# Fitting a nanobody to the strand and helix of an L7Ae-family protein

How do you grip a surface that mixes small hydrophobic side chains, exposed backbone and scattered charges? The greasy parts reward burial, but each polar group that loses its water needs a new partner. That is the problem posed by this site on the ribosomal protein L7Ae/L30e/S12e/Gadd45 from Thermoanaerobacteraceae, and the binder is a 117-residue nanobody. Every structure and binding outcome here comes from computational prediction, not measurement.

Target sequence: MSGIRSVRQYLGLGQRAGQVVSGDFVVRVKLRKKEAHLVIVAGDAAASTVRDIERLAKHASVPVVKFGTKMELGSALGRSPRAVVAVLNKPLADRILEILGGTKGE

Starting nanobody: EVQLVESGGGLVQPGGSLTLSCAASGFTISGRHLAWYRQAPGKKRELVAFIDYLGPTRYMDSVKGRFTISRDNAKNSVYLQMNSLRAEDTAVYYCAALRNDGYRASWGQGTLVTVSS

A model of the two together, with the target as the first chain:
């Protein structure tokens, strides 16, 4: 068992495959069109942005998870800092959710 | 102390049903994402069902339509209703509560579900 991919790595792969979008405006568009399967918000995103995204995502029955910082999300996508990212591919979304529970628990 | 305790596992025939429960203590589940994972012998742990703290859910494809995750914040508990069980659902099922930062989760010790004739 080698090379467990990180959320960052899956976001980068998804971006290159056209399966990820980022930015407040485009994410809202994808949510309204019911094209998103998962939304990721940066831990340092403004509270009002998070509340608005959560409201739209709840209406679309799409989970919203917090991960990383704006800088980290931007870096994973080869972009400037990003507060919000939407995953448009269900298998990719499922994989990201699966690894979010990976702890070094005892 | 933070704890998650699963219960409700057991032996069941194919086509049968079980309800798994997970009780949390030492923290409140409101505001947390909750999930069920499972691990069959010799296989990697996999996500079964996920429920956002605001209610949205996700299921792995092989259980969608058969399994339902739910939460009861008043009882500080999360549930997995499993219907139309198949031999491939045999596994130890784990409850998890995800932190807001997404890097760590609290885990239960697991409950065994065996689906066999």
């Amino acid at each position: 068992m080698s090379g467990i991919r990180s959320v960052r790595q899956y976001l980068g792969l998804g971006q290159r495959a056209g399966q990820v979008v980022s930015g407040d405006f485009v994410v809202r568009v994808k949510l309204r069109k019911k094209e998103a399967h998962l939304v990721i918000v940066a831990g340092d995103a403004a509270a009002s942005t998070v509340r608005d995204i959560e409201r739209l995502a709840k209406h679309a029955s799409v989970p919203v998870v917090k991960f990383g910082t704006k800088m980290e999300l931007g870096s994973a996508l080869g972009r400037s800092p990003r507060a919000v990212v939407a995953v448009l591919n269900k298998p990719l979304a499922d994989r990201i959710l699966e690894i979010l529970g990976g702890t070094k628990g005892e | 102390e933070v704890q998650l305790v699963e219960s409700g596992g057991g032996l069941v025939q194919p086509g049968g049903s079980l309800t798994l429960s997970c009780a949390a203590s030492g923290f409140t589940i409101s505001g947390r994402h909750l999930a069920w994972y499972r691990q069959a012998p010799g296989k990697k742990r996999e996500l079964v069902a996920f429920i956002d703290y605001l209610g949205p859910t996700r299921y792995m494809d092989s259980v969608k339509g058969r399994f339902t995750i739910s939460r009861d914040n008043a009882k500080n508990s999360v549930y997995l209703q499993m219907n139309s069980l198949r031999a491939e659902d045999t596994a130890v099922y784990y409850c998890a509560a995800l932190r807001n930062d997404g890097y760590r989760a609290s885990w239960g010790q697991g409950t065994l579900v065996t689906v066999s004739s």

Numbering is sequential along each chain and follows no antibody scheme. The nanobody's CDR2 lies around target Pro63 and the strand beginning at Val64, while its framework and CDR3 meet the target helix that includes Lys90 through Gly101. Each round makes one change to the template, meaning the best nanobody so far.

## CDR2 beside target Glu54

Round 1 is Y53T. Binder Tyr53 rests against target Glu54 and hydrogen bonds to it. Once Y53T is introduced, the nanobody is predicted to become a much weaker binder, so the template stays. The variant has no reliable bound arrangement to inspect. Threonine keeps a hydroxyl, but probably lacks the reach and surface to do the tyrosine's job.

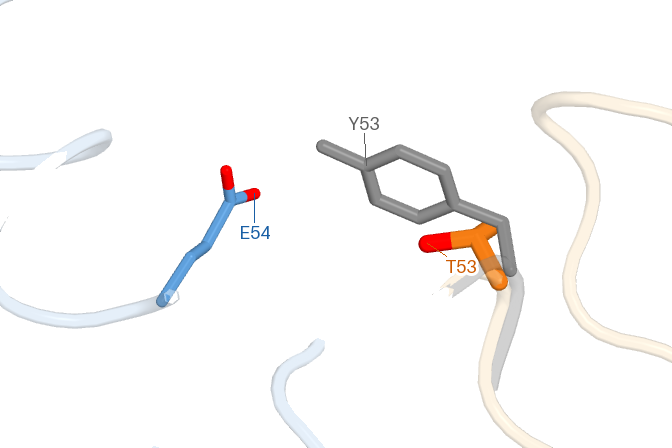
Y53T beside target Glu54, with the old side chain in gray, the new one in orange and the target in blue. The close-ups each come from a single predicted structure, whose polar contacts are dashed; the text counts only contacts that most of the models share.

## CDR3 at the end of the helix

Round 2 is R104G. Binder Arg104 has no consistent partner on the target. The R104G variant is a stronger predicted binder than the template and takes its place. Gly104 makes a backbone-to-backbone hydrogen bond with target Leu100, and binder Ala105 gains the same kind of bond with target Gly101. Glycine's conformational freedom plausibly lets the loop settle against the end of the helix, where backbone groups are available for pairing.

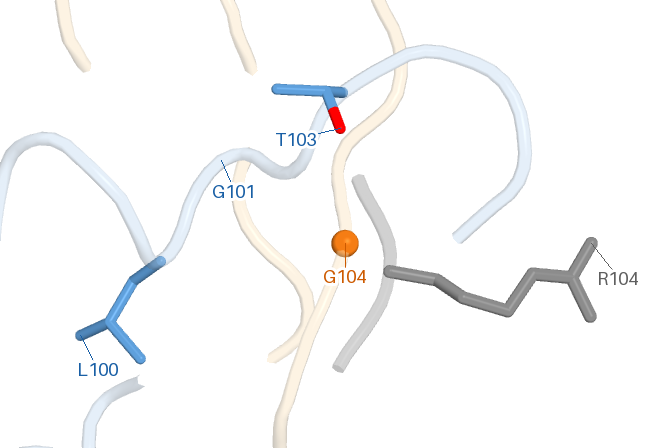
R104G with target Leu100, Gly101 and Thr103.

Round 3, G104A, adds a methyl group to the residue now bonded to the backbone of target Leu100. Per the model, binding after G104A moves sharply downward relative to the template. No dependable complex emerges. My reading is that even a small side chain either crowds the helix end or disfavors the loop shape needed there.

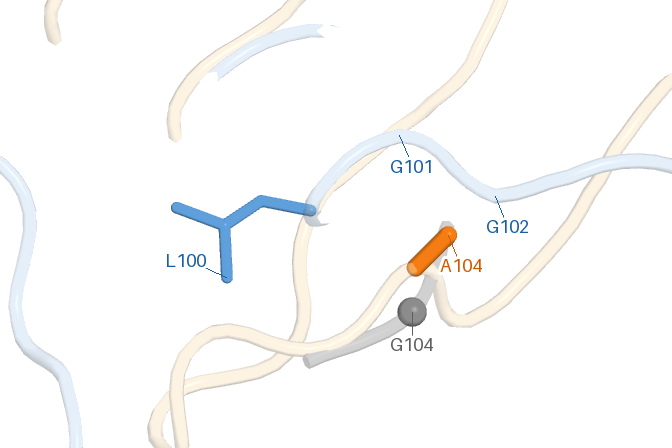
G104A with target Leu100, Gly101 and Gly102.

Round 4, G104E, puts an acidic side chain on that same partner of target Leu100. The predicted binding outlook is likely negative, and Gly104 stays. Glu104 finds no lasting contact, and the hydrogen bonds from binder Ala105 to target Gly101 and from binder Tyr37 to target Leu97 disappear. Arginine, alanine and glutamate all trail glycine, which suggests backbone geometry matters more than charge. The contacts do not explain why alanine suffers more than glutamate.

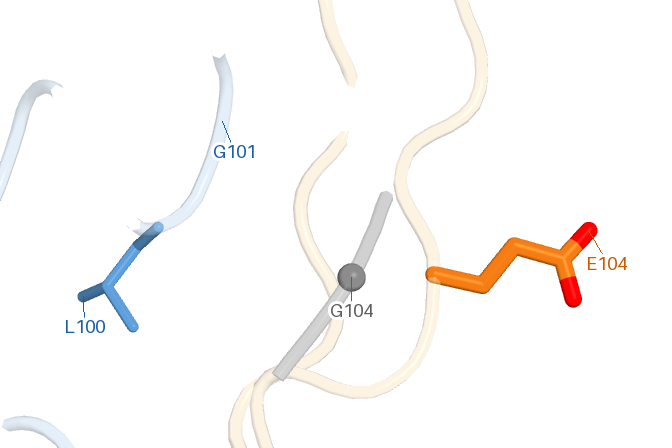
G104E with target Leu100 and Gly101.

## CDR2 across the helix and strand

Round 5 is Y59R. Binder Tyr59 hydrogen bonds through its backbone to target Lys90. With Y59R in place, the nanobody becomes a weaker binder in the model, and the change is dropped. Arg59 only grazes that lysine, although binder His33 and Met60 pick up contacts with target Val65 and Asp94, respectively. Losing the backbone bond may be the cost, perhaps because of the added positive charge or a local shift in the chain.

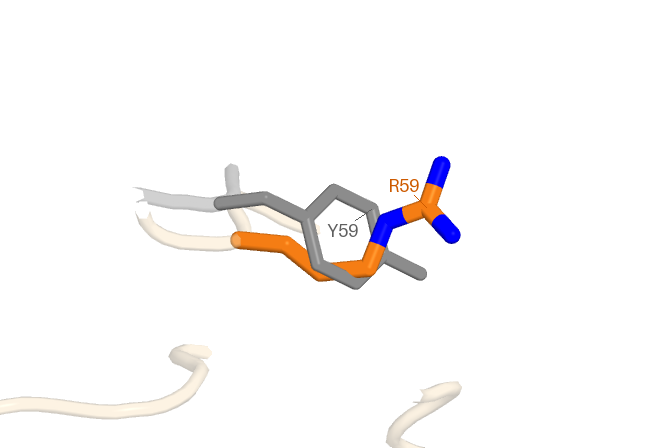
Y59R, with no target residue near enough to be drawn.

Round 6 is F50L. Binder Phe50 lies against target Pro63 and Leu97. The F50L variant is expected to be a far weaker binder than the template, and it cannot be placed on the target with confidence. Leucine is hydrophobic too, so the likely issue is shape: a broad ring can span the loop and helix in a way that a smaller, branched group may not.

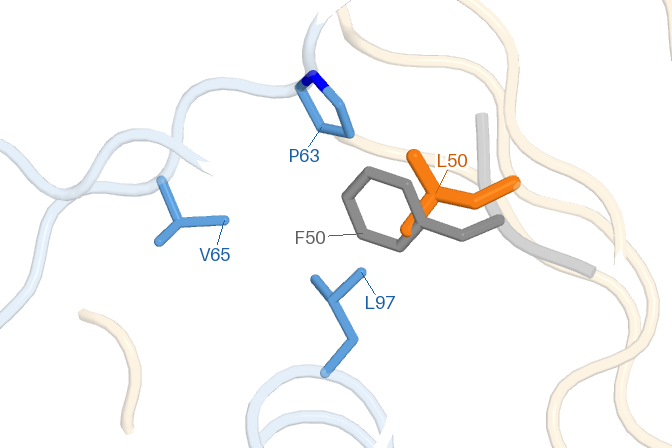
F50L with target Pro63, Val65 and Leu97.

Round 7 is P56I. Binder Pro56 sits on the target loop formed by Ser61, Val62 and Pro63. Modelled binding after P56I moves neither up nor down to any clear degree, so the template keeps proline. Ile56 holds the loop contacts and adds target Lys58, while binder His33 gains contact with target Val65. However, the hydrogen bonds from binder His33 to target Val64 and binder Tyr59 to target Lys90 are lost. The gains and losses may simply cancel.

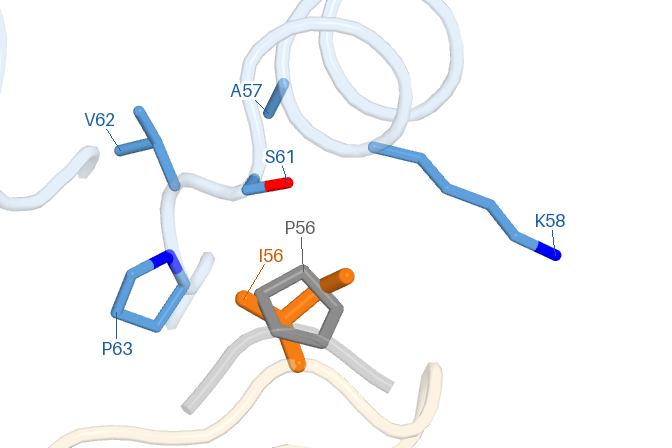
P56I with target Ala57, Lys58, Ser61, Val62 and Pro63.

Round 8, D52K, reverses a charge. Binder Asp52 touches target Pro63 and hydrogen bonds to the backbone of target Val64. The computed outlook for binding is strongly negative, with no trustworthy docked structure. A short carboxylate can accept a hydrogen bond from a backbone amide, whereas lysine is long and only donates, so it probably cannot satisfy this part of the strand.

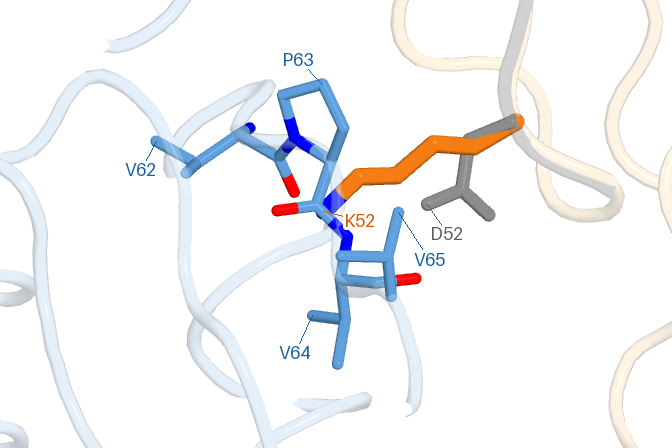
D52K laid onto the template's pose, with target Val62, Pro63, Val64 and Val65.

Round 9, D52L, replaces the same aspartate, at target Pro63 and Val64, with a nonpolar group of similar shape. Once D52L is introduced, predicted binding becomes much weaker, and Asp52 stays. Again the placement is uncertain. Since roughly matching the shape is not enough, the polar bond to the strand looks like the important feature.

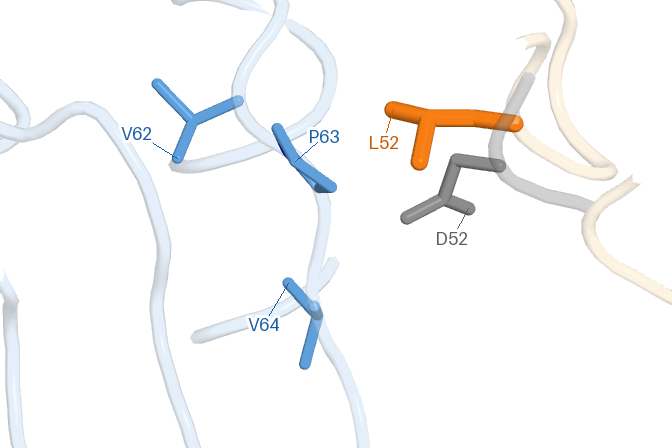
D52L with target Val62, Pro63 and Val64.

## CDR3 and CDR1 against hydrophobic neighbors

Round 10 is L98F. Binder Leu98 makes only glancing contact with target Leu100. The L98F variant is computed to bind far more weakly than the template. Phe98 reaches target Gly101, but binder Ala105 loses its backbone bond to that residue, and binder Tyr37 loses its bond to the backbone of target Glu98. The ring may be wedging the nanobody off the helix end. A light contact does not necessarily mean there is room to fill.

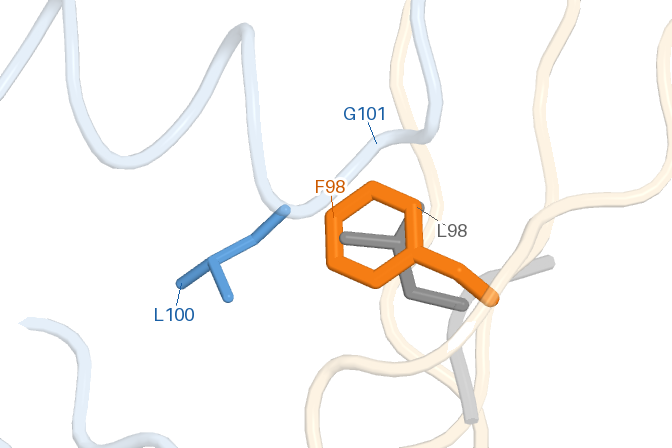
L98F with target Leu100 and Gly101.

Round 11 is H33L. Binder His33, in CDR1, hydrogen bonds to the backbone of target Val64. Per the model, binding after H33L falls steeply, and the template is unchanged. The prediction gives no convincing binding mode. Leucine's side chain cannot hydrogen bond, and it may be a poor neighbor for the polar backbone of the strand.

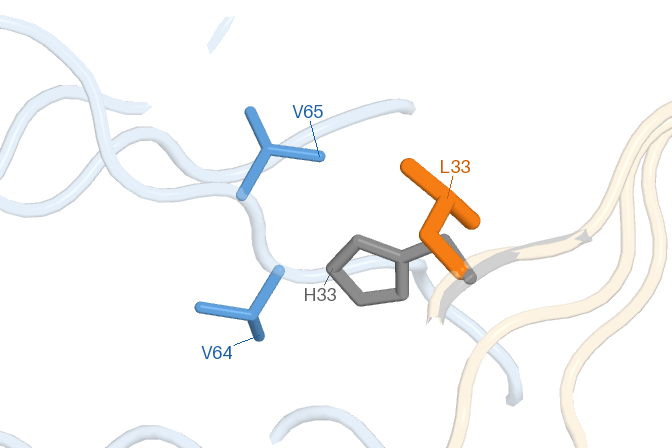
H33L laid onto the template's pose, with target Val64 and Val65.

## CDR2 around target Pro63

Round 12, P56V, returns to the binder proline that rests on target Ser61, Val62 and Pro63. The predicted binding outlook is likely positive, and this variant becomes the template. Val56 keeps those contacts and adds target Lys58, which also gains a hydrogen bond with the backbone of binder Leu54. Binder Phe50 and His33 now touch target Val65, though His33 gives up its bond to target Val64. Isoleucine reaches the same residues without a net benefit, so the smaller valine may fit with less disturbance to its neighbors.

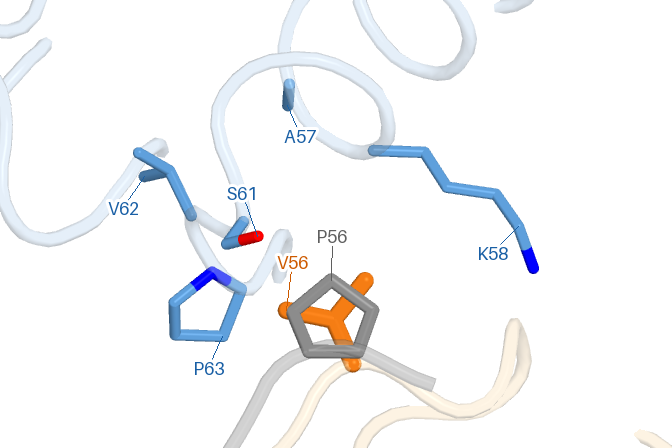
P56V with target Ala57, Lys58, Ser61, Val62 and Pro63.

Round 13 is R58L. Binder Arg58 hydrogen bonds to the backbone of target His37 and lies against target His37, Pro63 and Leu97, with its positive charge near target Lys90. Once R58L is introduced, the nanobody becomes a weaker predicted binder, so the change is set aside. Leu58 contacts target Pro63, Lys90 and Leu97 but no longer reaches His37, and binder Tyr37 loses its bond to target Glu98. Despite some new hydrogen bonds elsewhere, removing the repulsion apparently does not repay the lost reach and polar contact.

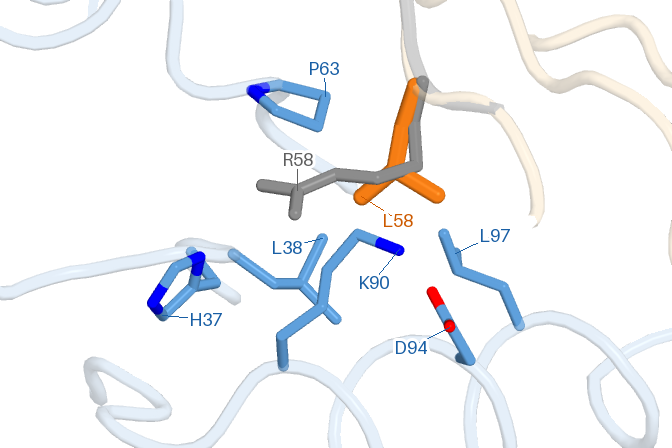
R58L with target His37, Leu38, Pro63, Lys90, Asp94 and Leu97.

## CDR3 and CDR1 along the strand

Round 14 is Y103Q. Binder Tyr103 leans on target Gly3 and Phe67. The Y103Q variant is about the same as the template in predicted binding, and tyrosine is retained. Gln103 has no stable target contact, binder Arg58 slips off target Pro63, and binder Gly104 loses its bond to target Leu100. The contacts do not explain why this costs so little, but the ring seems dispensable here, and glycine's advantage may involve more than that bond.

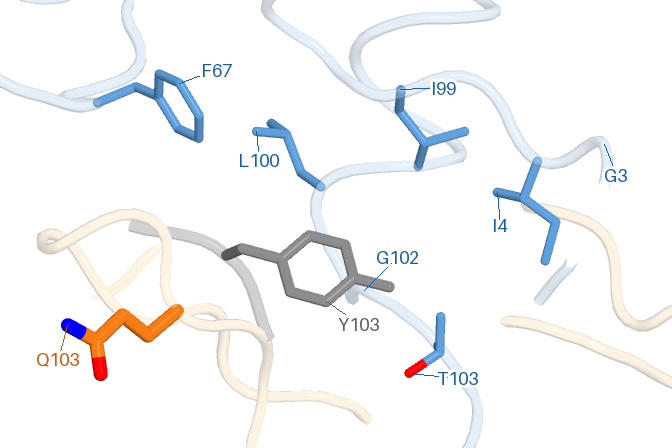
Y103Q with target residues including Gly3, Phe67, Ile99 and Leu100.

Round 15 is H33F. In this template, binder His33 rests against target Val65. Computed binding after H33F moves a long way downward, and the change is dropped. Phe33 touches both Val64 and Val65 of the target, but binder Asp52 loses contact with target Pro63 and binder Gly104 loses its bond to target Leu100. Together with H33L, this suggests that nonpolar bulk here interferes with how the nanobody seats.

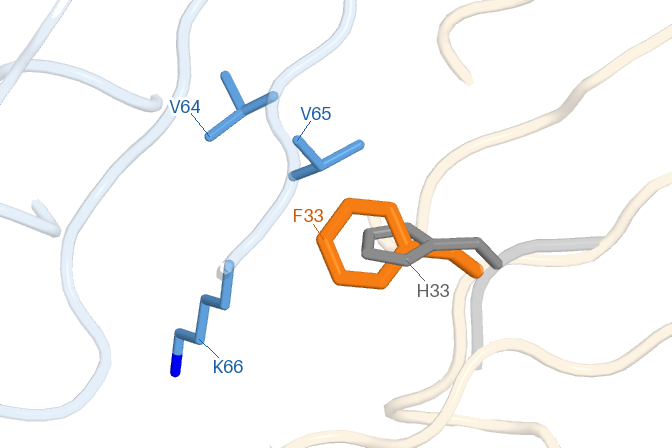
H33F with target Val64, Val65 and Lys66.

## The helix face and the neighboring strand

Round 16, R58Y, replaces the binder arginine that contacts target His37, Pro63 and Leu97 and sits near target Lys90. The modelled binding outlook is likely positive, and R58Y joins the template. Tyr58 gives up the hydrogen bond to target His37 but keeps the packing and extends it to target Lys90, Ala93 and Asp94. It also hydrogen bonds to the target backbone at Lys90 and Asp94 and to the Asp94 side chain. Leucine removes the positive charge too, so tyrosine's advantage probably comes from pairing a broad ring with a polar tip.

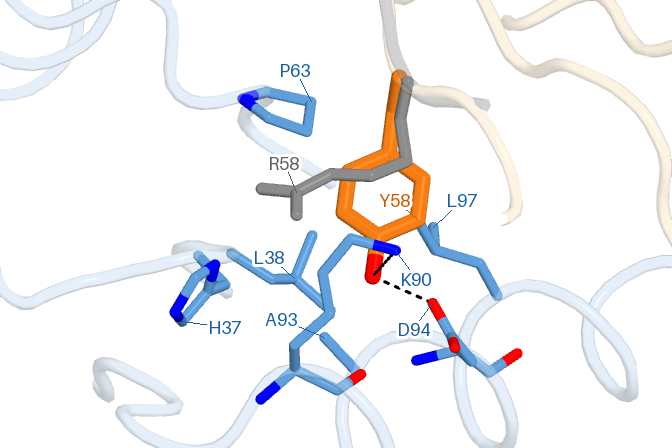
R58Y with target His37, Leu38, Pro63, Lys90, Ala93, Asp94 and Leu97.

Round 17, H33N, swaps the binder histidine resting on target Val65 for a smaller amide. Once H33N is introduced, the nanobody is predicted to become a tighter binder, and the change is carried forward. Asn33 only brushes target Val64 and Val65, so its direct contacts do not explain the gain. A compact polar residue may let the surrounding interface settle, which would also fit the leucine and phenylalanine results.

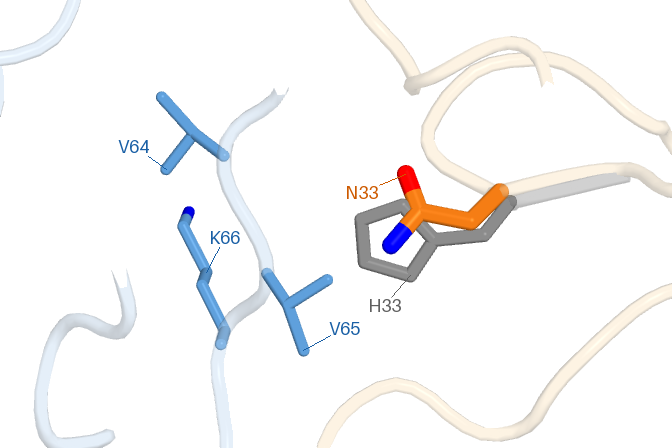
H33N with target Val64, Val65 and Lys66.

Round 18 tries D52K in the updated template, where binder Asp52 still touches target Pro63 and bonds to the backbone of target Val64. The D52K variant is a far weaker predicted binder than the template and is discarded. As before, no credible complex results. The intervening changes apparently do not relieve the need for a short hydrogen bond acceptor here.

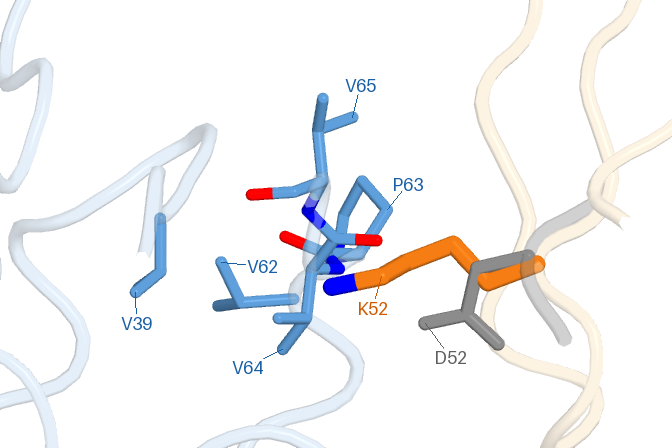
D52K laid onto the template's pose, with target Val39, Val62, Pro63, Val64 and Val65.

## The whole interface

The best design in the series is the round 17 template, H33N/P56V/R58Y/R104G. Its predicted binding is far better than that of the start, and its interface is modelled with confidence.

Final nanobody: EVQLVESGGGLVQPGGSLTLSCAASGFTISGRNLAWYRQAPGKKRELVAFIDYLGVTYYMDSVKGRFTISRDNAKNSVYLQMNSLRAEDTAVYYCAALRNDGYGASWGQGTLVTVSS

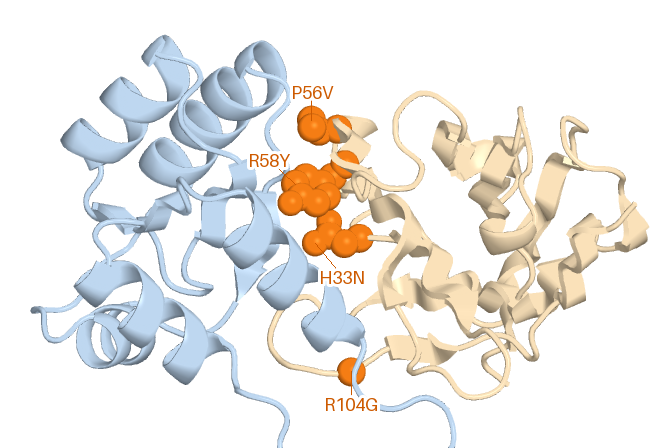
The whole final complex, with the target in pale blue, the binder in pale orange and the side chains that differ from the start as orange spheres.

The predictions favor a binder anchored through CDR2. They call for an aromatic Phe50 over target Pro63, Val65 and Leu97, a short acceptor in Asp52 for the backbone of target Val64, and the ring and hydroxyl of Tyr53 at target Glu54. Among the residues compared, compact valine suits binder position 56 best, and tyrosine at position 58 supplies both packing and hydrogen bonds along the helix.

At the helix end, the predictions favor glycine at binder position 104 and leucine over phenylalanine at 98. Binder Tyr37, Arg45, Leu47 and Trp107 add framework contacts nearby, and binder Asp61 forms a salt bridge with target Lys90, though none of these is varied. Binder position 33 does best small and polar, while 103 tolerates glutamine in the template where it is tried.

The binder changes to avoid, by these predictions, are hydrophobic bulk at 33, lysine or leucine at 52, trimming the rings at 50 or 53, arginine at 59, and adding a side chain at 104. This target appears to reward extra packing mainly when its exposed backbone still has good polar partners.